The target was a DUF2442 domain-containing protein.

Target sequence: MRKILSCEFNMDTACVELRLDDGTLLSIDCTAVENEVANSMYQRSELDWLIYNDPLAYAELVLNGEPQKYLKEVTNYKHLNN

Starting antibody Fv, numbered sequentially along each chain: VH: QVQLVQSGAEVKKPGASVKVSCKASGYTDNFYYINWVRQAPGQGLEWMGEIKILRSIAYYDEKFQGRVTMTRDTSISTAYMELSRLRSDDTAVYYCARYDPSPSLKNLYWGQGTTVTVSS VL: DIQMTQSPSFLSASVGDRVTITCRASQSISLFLAWYQQKPEKAPKRLITKASTLQSGVPSRFSGSGSGTEFTLTISSLQPEDFATYYCQQLYSSPLTFGQGTKLEIK

Backbone model:
Amino acid sequence: MRKILSCEFNMDTACVELRLDDGTLLSIDCTAVENEVANSMYQRSELDWLIYNDPLAYAELVLNGEPQKYLKEVTNYKHLNN
Amino acid sequence: QVQLVQSGAEVKKPGASVKVSCKASGYTDNFYYINWVRQAPGQGLEWMGEIKILRSIAYYDEKFQGRVTMTRDTSISTAYMELSRLRSDDTAVYYCARYDPSPSLKNLYWGQGTTVTVSS
Amino acid sequence: DIQMTQSPSFLSASVGDRVTITCRASQSISLFLAWYQQKPEKAPKRLITKASTLQSGVPSRFSGSGSGTEFTLTISSLQPEDFATYYCQQLYSSPLTFGQGTKLEIK
């Protein structure tokens, strides 16, 4: 099981960049993901919020999760958040 | 409070270009979007495009056929909209509008508008 | 492109009246519609987002409803300061189109 050693958004490349414990380097093209999975300004805003505030959660969502399902859920409900 | 201050009115001839600026003042970071919306005299609102300031990624209405470019300079908290090959029907007030990314796009701020007049 | 059609284009009403403005989308836009108020020579002010969510500082006499292709803005008891032009905008897909507007005049 490979462990993520670092995960950061790179503003110059517009990618979330990961380094894994086996030496693997991954680059997630944030624009390509957005074009594939987001349908509205609200959904694009939710992705950007993860990229800026929690790039690790963004990476796990994109690599291991269901990003279209997530975006649909968080934008189709009124949330009472703290 | 965030305030958006746009550049002054412009008078242009057909075929020229105009570049309107939109400066964010107050406490700001780079995590926001700027939308550009124009309004011809006596007409409704027309969305032109959006630039994401953090990633410098822009989305345009294709009706402008590549005549519009949206850019930003984060060192001075300023976004730009440049419209080229101007026509008389580009005469309008041009607004910038800032969204803060968040659930539900809660915060929205508008600039004061910039009048662009295109006449021969 | 998604077309947004407002009706009526022009409305004249008295203080205290209930007024309703309709916005129709050429295809489903889910909930992703906002309503704006614009007074002469001023930037628009957003009243409602996600079809029905009232913005902070907007009087409770304003309400929105609808989903899919048909949406309404209602002013339950018209006030003199409500004289303005009202726009809907879809935020479902680019280009993020506006309706043509409804000009509301107070008798």

All structures and effects on binding below were computed, not measured, and reflect how a structure prediction model judged the interface.

The first trial, heavy-chain P103->H/S104->D in CDR-H3, was predicted to stabilize the complex. Proline had only grazed target E46, whereas histidine packed against it and formed a hydrogen bond. Position 104 stayed in marginal contact with target Y42 and E46, with aspartate also brushing Y77. Giving the glutamate a polar partner plausibly helped, but neither substitution was tested alone. This variant became the reference, the design on which further substitutions were made and judged.

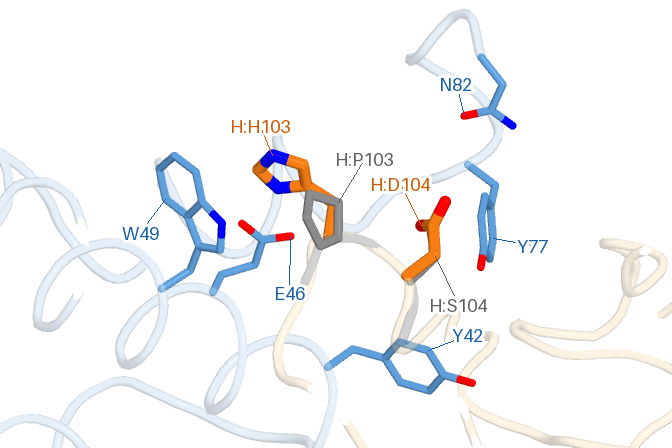
Heavy-chain P103->H/S104->D near target Y42, E46 and Y77, with old side chains gray, new ones orange and target residues blue. In every panel, a dashed line is a polar contact in that particular model; a bond that most other predictions lack is treated as absent in the text.

Heavy-chain Y99->M, also in CDR-H3, left predicted stability about the same and was not kept. Both side chains packed against target M41, suggesting that this contact did not require a ring. Elsewhere, light-chain L96 gained packing on that methionine, while light-chain T49 lost its hydrogen bond to target Y42.

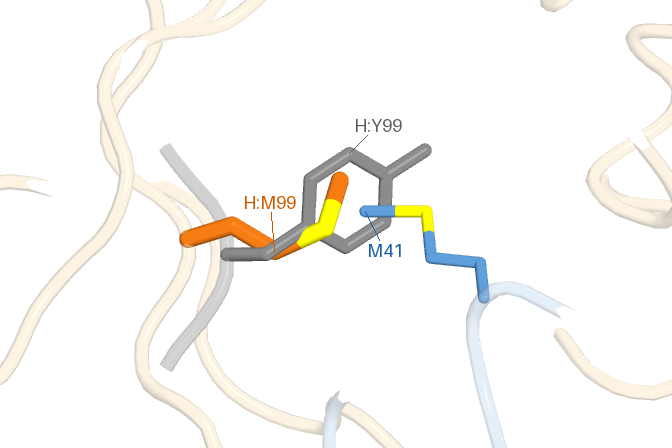
Heavy-chain Y99->M beside target M41.

In CDR-L2, light-chain T53->S was predicted to be neutral. Neither small hydroxyl side chain made lasting contact with the target, and the reference stood.

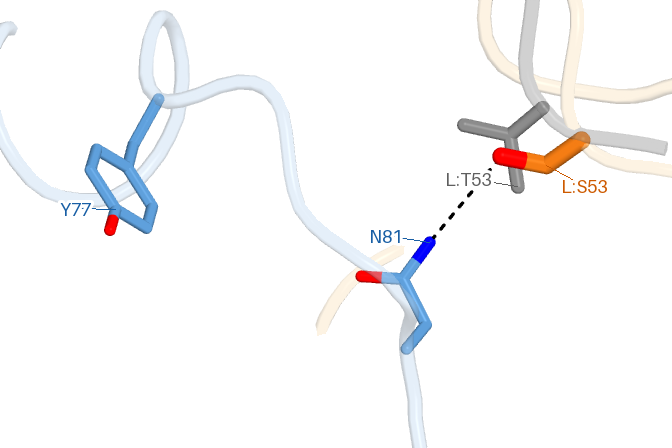
Light-chain T53->S with target Y77 and N81.

Light-chain L91->Q in CDR-L3 was predicted neither to stabilize nor to destabilize the complex. Glutamine preserved leucine's main-chain hydrogen bond with target M41 and its packing against M41 and Y42. It added a hydrogen bond to target Y42, but light-chain T49 lost its own, and heavy-chain Y33 stopped packing against target M41. These changes may have cancelled out, and leucine stayed.

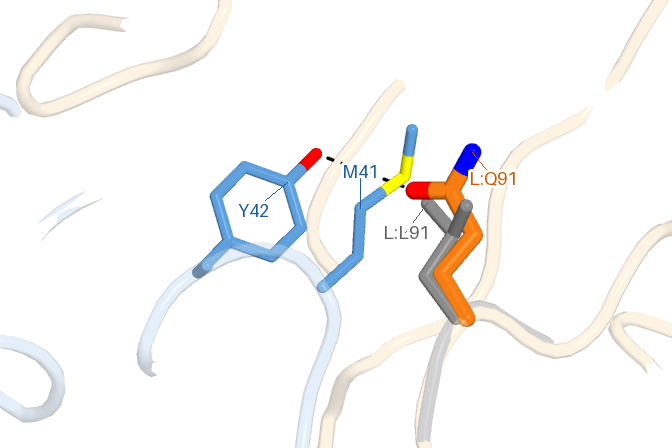
Light-chain L91->Q beside target M41 and Y42.

At the neighbouring position, light-chain Y92->E stabilized the modelled complex and entered the reference. Tyrosine had rested against N39 in a target loop, while glutamate only skimmed N39 and S40. These contacts did not explain the gain.

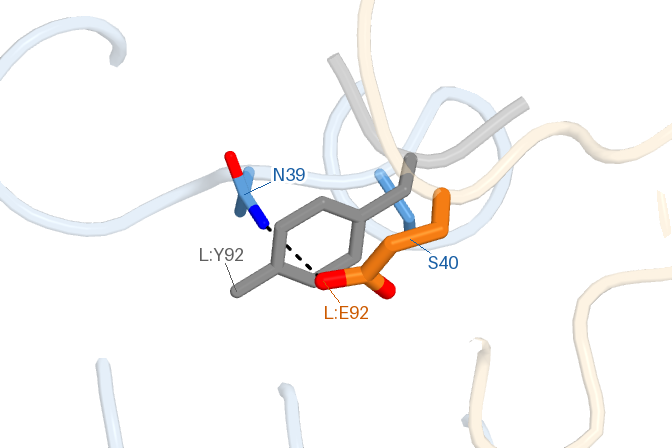
Light-chain Y92->E with target N39 and S40.

Predicted stability held steady with light-chain L54->Q in CDR-L2. Leucine's glancing contact with target N81 disappeared, apparently at little cost, and the substitution was not carried forward.

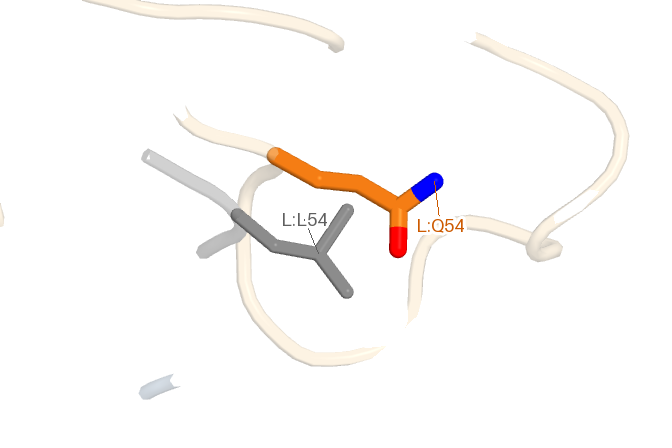
Light-chain L54->Q, with no target residue near enough to draw.

Heavy-chain F31->L in CDR-H1 made no appreciable difference to predicted stability. In this comparison, phenylalanine lay against target Y52, while leucine reached D48, W49 and Y52 along the helix. Heavy-chain D29 gained packing on target Y52 and heavy-chain Y33 bonded to the backbone of target R44, but heavy-chain H103 and light-chain K50 lost packing on target E46 and T75, respectively. Either hydrophobic side chain seemed adequate, and the reference kept phenylalanine.

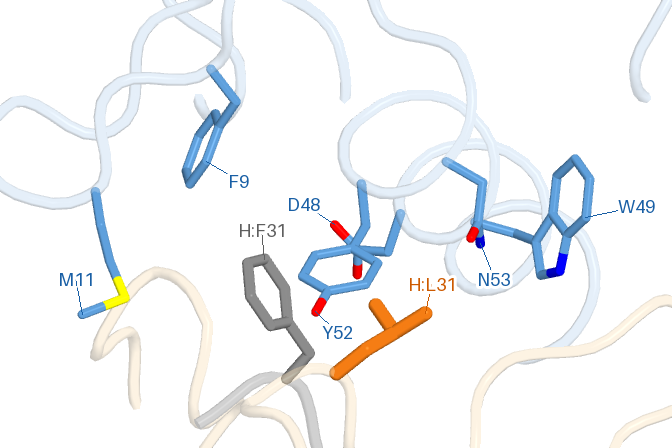
Heavy-chain F31->L near target D48, W49 and Y52.

With heavy-chain R55->Y in CDR-H2, the complex was predicted to be stabilized. Arginine had formed salt bridges with target E34 and D48, hydrogen-bonded to T31 and packed against A14. Tyrosine gave up the salt bridges and the T31 bond, instead covering target F9 as well as A14 and hydrogen-bonding to D48. A ring tipped with a hydroxyl probably suited this spot, where nonpolar strand residues met an acidic helix residue. The variant became the reference.

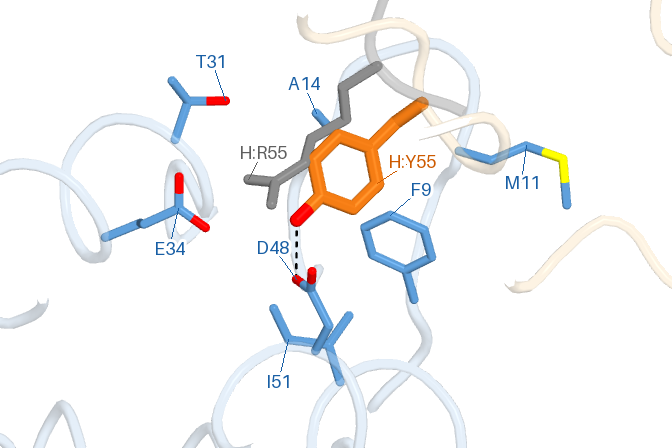
Heavy-chain R55->Y among target F9, A14, T31, E34 and D48.

Light-chain L91->F was predicted to destabilize the complex severely and was dropped. Phenylalanine still touched target Y42 but lost both the packing and the main-chain hydrogen bond with M41. Heavy-chain Y33 and L105 also came away from that methionine, and heavy-chain E50 lost its salt bridge to target R44. New contacts from heavy-chain Y55, I57 and D104 did not compensate. Since glutamine had been tolerated here, the likely problem was a bulky, rigid ring crowding the space around target M41.

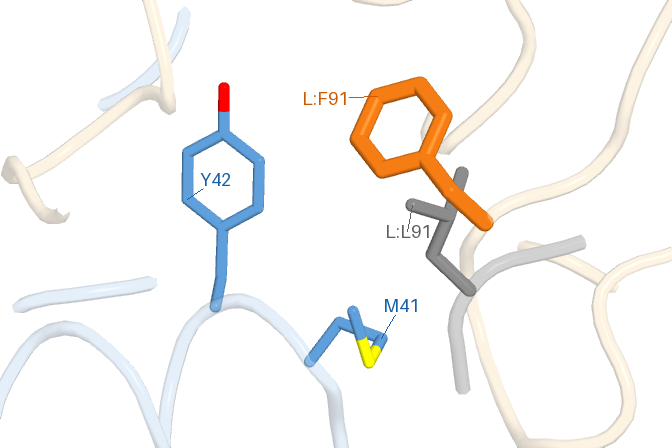
Light-chain L91->F beside target M41 and Y42.

In CDR-L1, light-chain S30->A left the modelled complex about as stable as before. Serine's hydrogen bond to target N76 vanished and alanine made no replacement contact, so that bond appeared dispensable. The reference was unchanged.

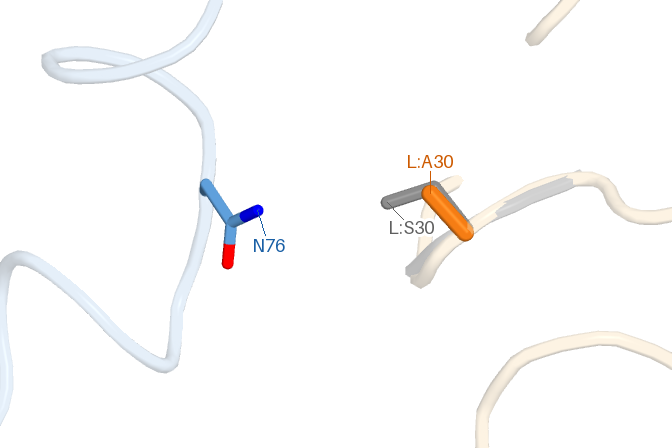
Light-chain S30->A with target N76.

A large destabilization was predicted for heavy-chain H103->K/L105->Q in CDR-H3. Histidine had bonded to target E46 and leucine had nestled against target M41, Y42 and S45. Neither replacement held any steady contact, even though lysine could in principle pair with glutamate. Heavy-chain Y55 gained packing on target D48, but heavy-chain Y33, heavy-chain E50 and light-chain F32 lost contacts with target M41, R44 and T75, respectively. Removing hydrophobic packing may have unsettled the wider interface, although the two substitutions could not be separated. Both were discarded.

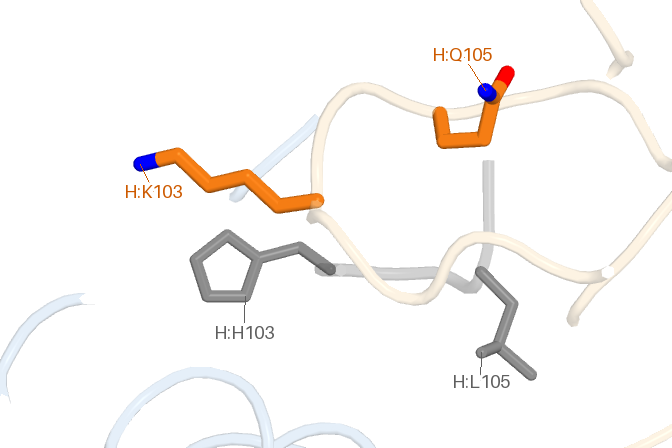
Heavy-chain H103->K/L105->Q, with the old binder overlaid on the new pose and no target residue near enough to draw.

The framework substitution light-chain T49->Y had essentially no predicted effect on stability and was not adopted. Threonine's hydrogen bond to target Y42 gave way to a faint contact, and light-chain K50 lost its bond to the backbone of target T75. Neither bond seemed essential.

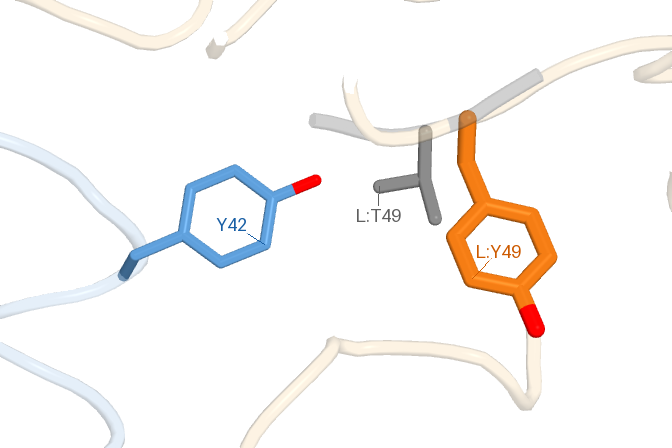
Light-chain T49->Y beside target Y42.

Heavy-chain F31->L/P101->I came out level with the reference in predicted stability. Position 31 kept target Y52 but released D48 and W49, which isoleucine in CDR-H3 picked up in place of proline's contact with target S45. Heavy-chain H103 also reached target W49, and heavy-chain Y33 bonded to the backbone of target R44. Coverage of the helix appeared mainly redistributed, and neither substitution was kept.

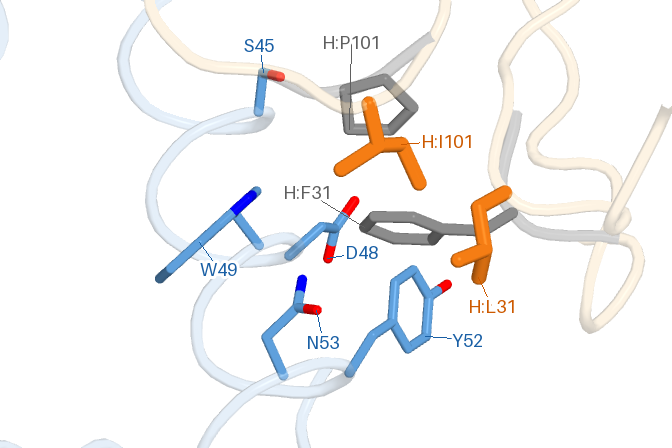
Heavy-chain F31->L/P101->I near target S45, D48, W49 and Y52.

Heavy-chain K52->L in CDR-H2 was predicted to destabilize the complex. Leucine still packed against target D48 but could not form lysine's salt bridges to E34 and D48. Heavy-chain Y33 and P101 also lost packing, while heavy-chain Y55, I57 and Y59 gained contacts. Pairing with the acids apparently outweighed any repulsion from nearby target R44, perhaps especially with heavy-chain R55 already gone. Lysine stayed.

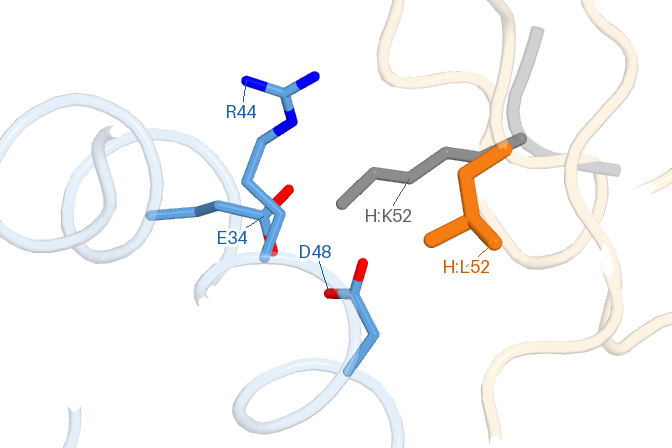
Heavy-chain K52->L among target E34, R44 and D48.

For heavy-chain F31->L/S102->G, the prediction was no real change in stability. Leucine matched phenylalanine's contacts with target D48, W49 and Y52, and glycine preserved the backbone hydrogen bond to target S45, which needed no serine side chain. Added contacts from heavy-chain D29, Y33 and Y59 brought no evident benefit, and the reference stood.

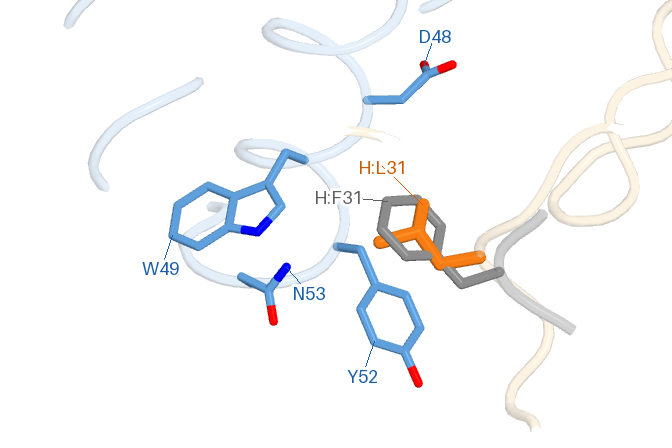
Heavy-chain F31->L with target D48, W49, Y52 and N53.

The best design overall carried heavy-chain R55->Y/P103->H/S104->D and light-chain Y92->E. It was predicted to form a far more stable complex than the starting design, and its interface was modelled with confidence.

Final sequence: VH: QVQLVQSGAEVKKPGASVKVSCKASGYTDNFYYINWVRQAPGQGLEWMGEIKILYSIAYYDEKFQGRVTMTRDTSISTAYMELSRLRSDDTAVYYCARYDPSHDLKNLYWGQGTTVTVSS VL: DIQMTQSPSFLSASVGDRVTITCRASQSISLFLAWYQQKPEKAPKRLITKASTLQSGVPSRFSGSGSGTEFTLTISSLQPEDFATYYCQQLESSPLTFGQGTKLEIK

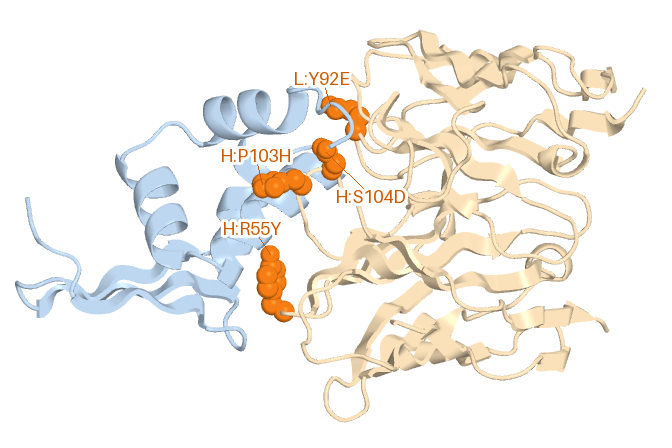
The whole final complex, with the target pale blue, the binder pale orange and side chains that differ from the start as orange spheres.

The predictions favored a snug, largely hydrophobic enclosure for target M41 and Y42, built around light-chain L91 and heavy-chain L105, with heavy-chain Y33 and Y99 also covering the methionine. Both severe setbacks disturbed this enclosure. Light-chain 91 accepted leucine or glutamine, and heavy-chain 99 accepted tyrosine or methionine. Elsewhere on the heavy chain, the predictions favored a positive charge at 52 for target E34 and D48, tyrosine at 55 for target F9, A14 and D48, and phenylalanine or leucine at 31 against target Y52. They also favored heavy-chain H103 facing target E46, introduced together with heavy-chain D104, and light-chain E92, whose only clear contact in the final model was a main-chain hydrogen bond with target S40. Hydrogen bonds from light-chain S30 and T49 appeared optional. The changes to avoid were phenylalanine at light-chain 91, loss of the charge at heavy-chain 52, and the heavy-chain H103->K/L105->Q pair.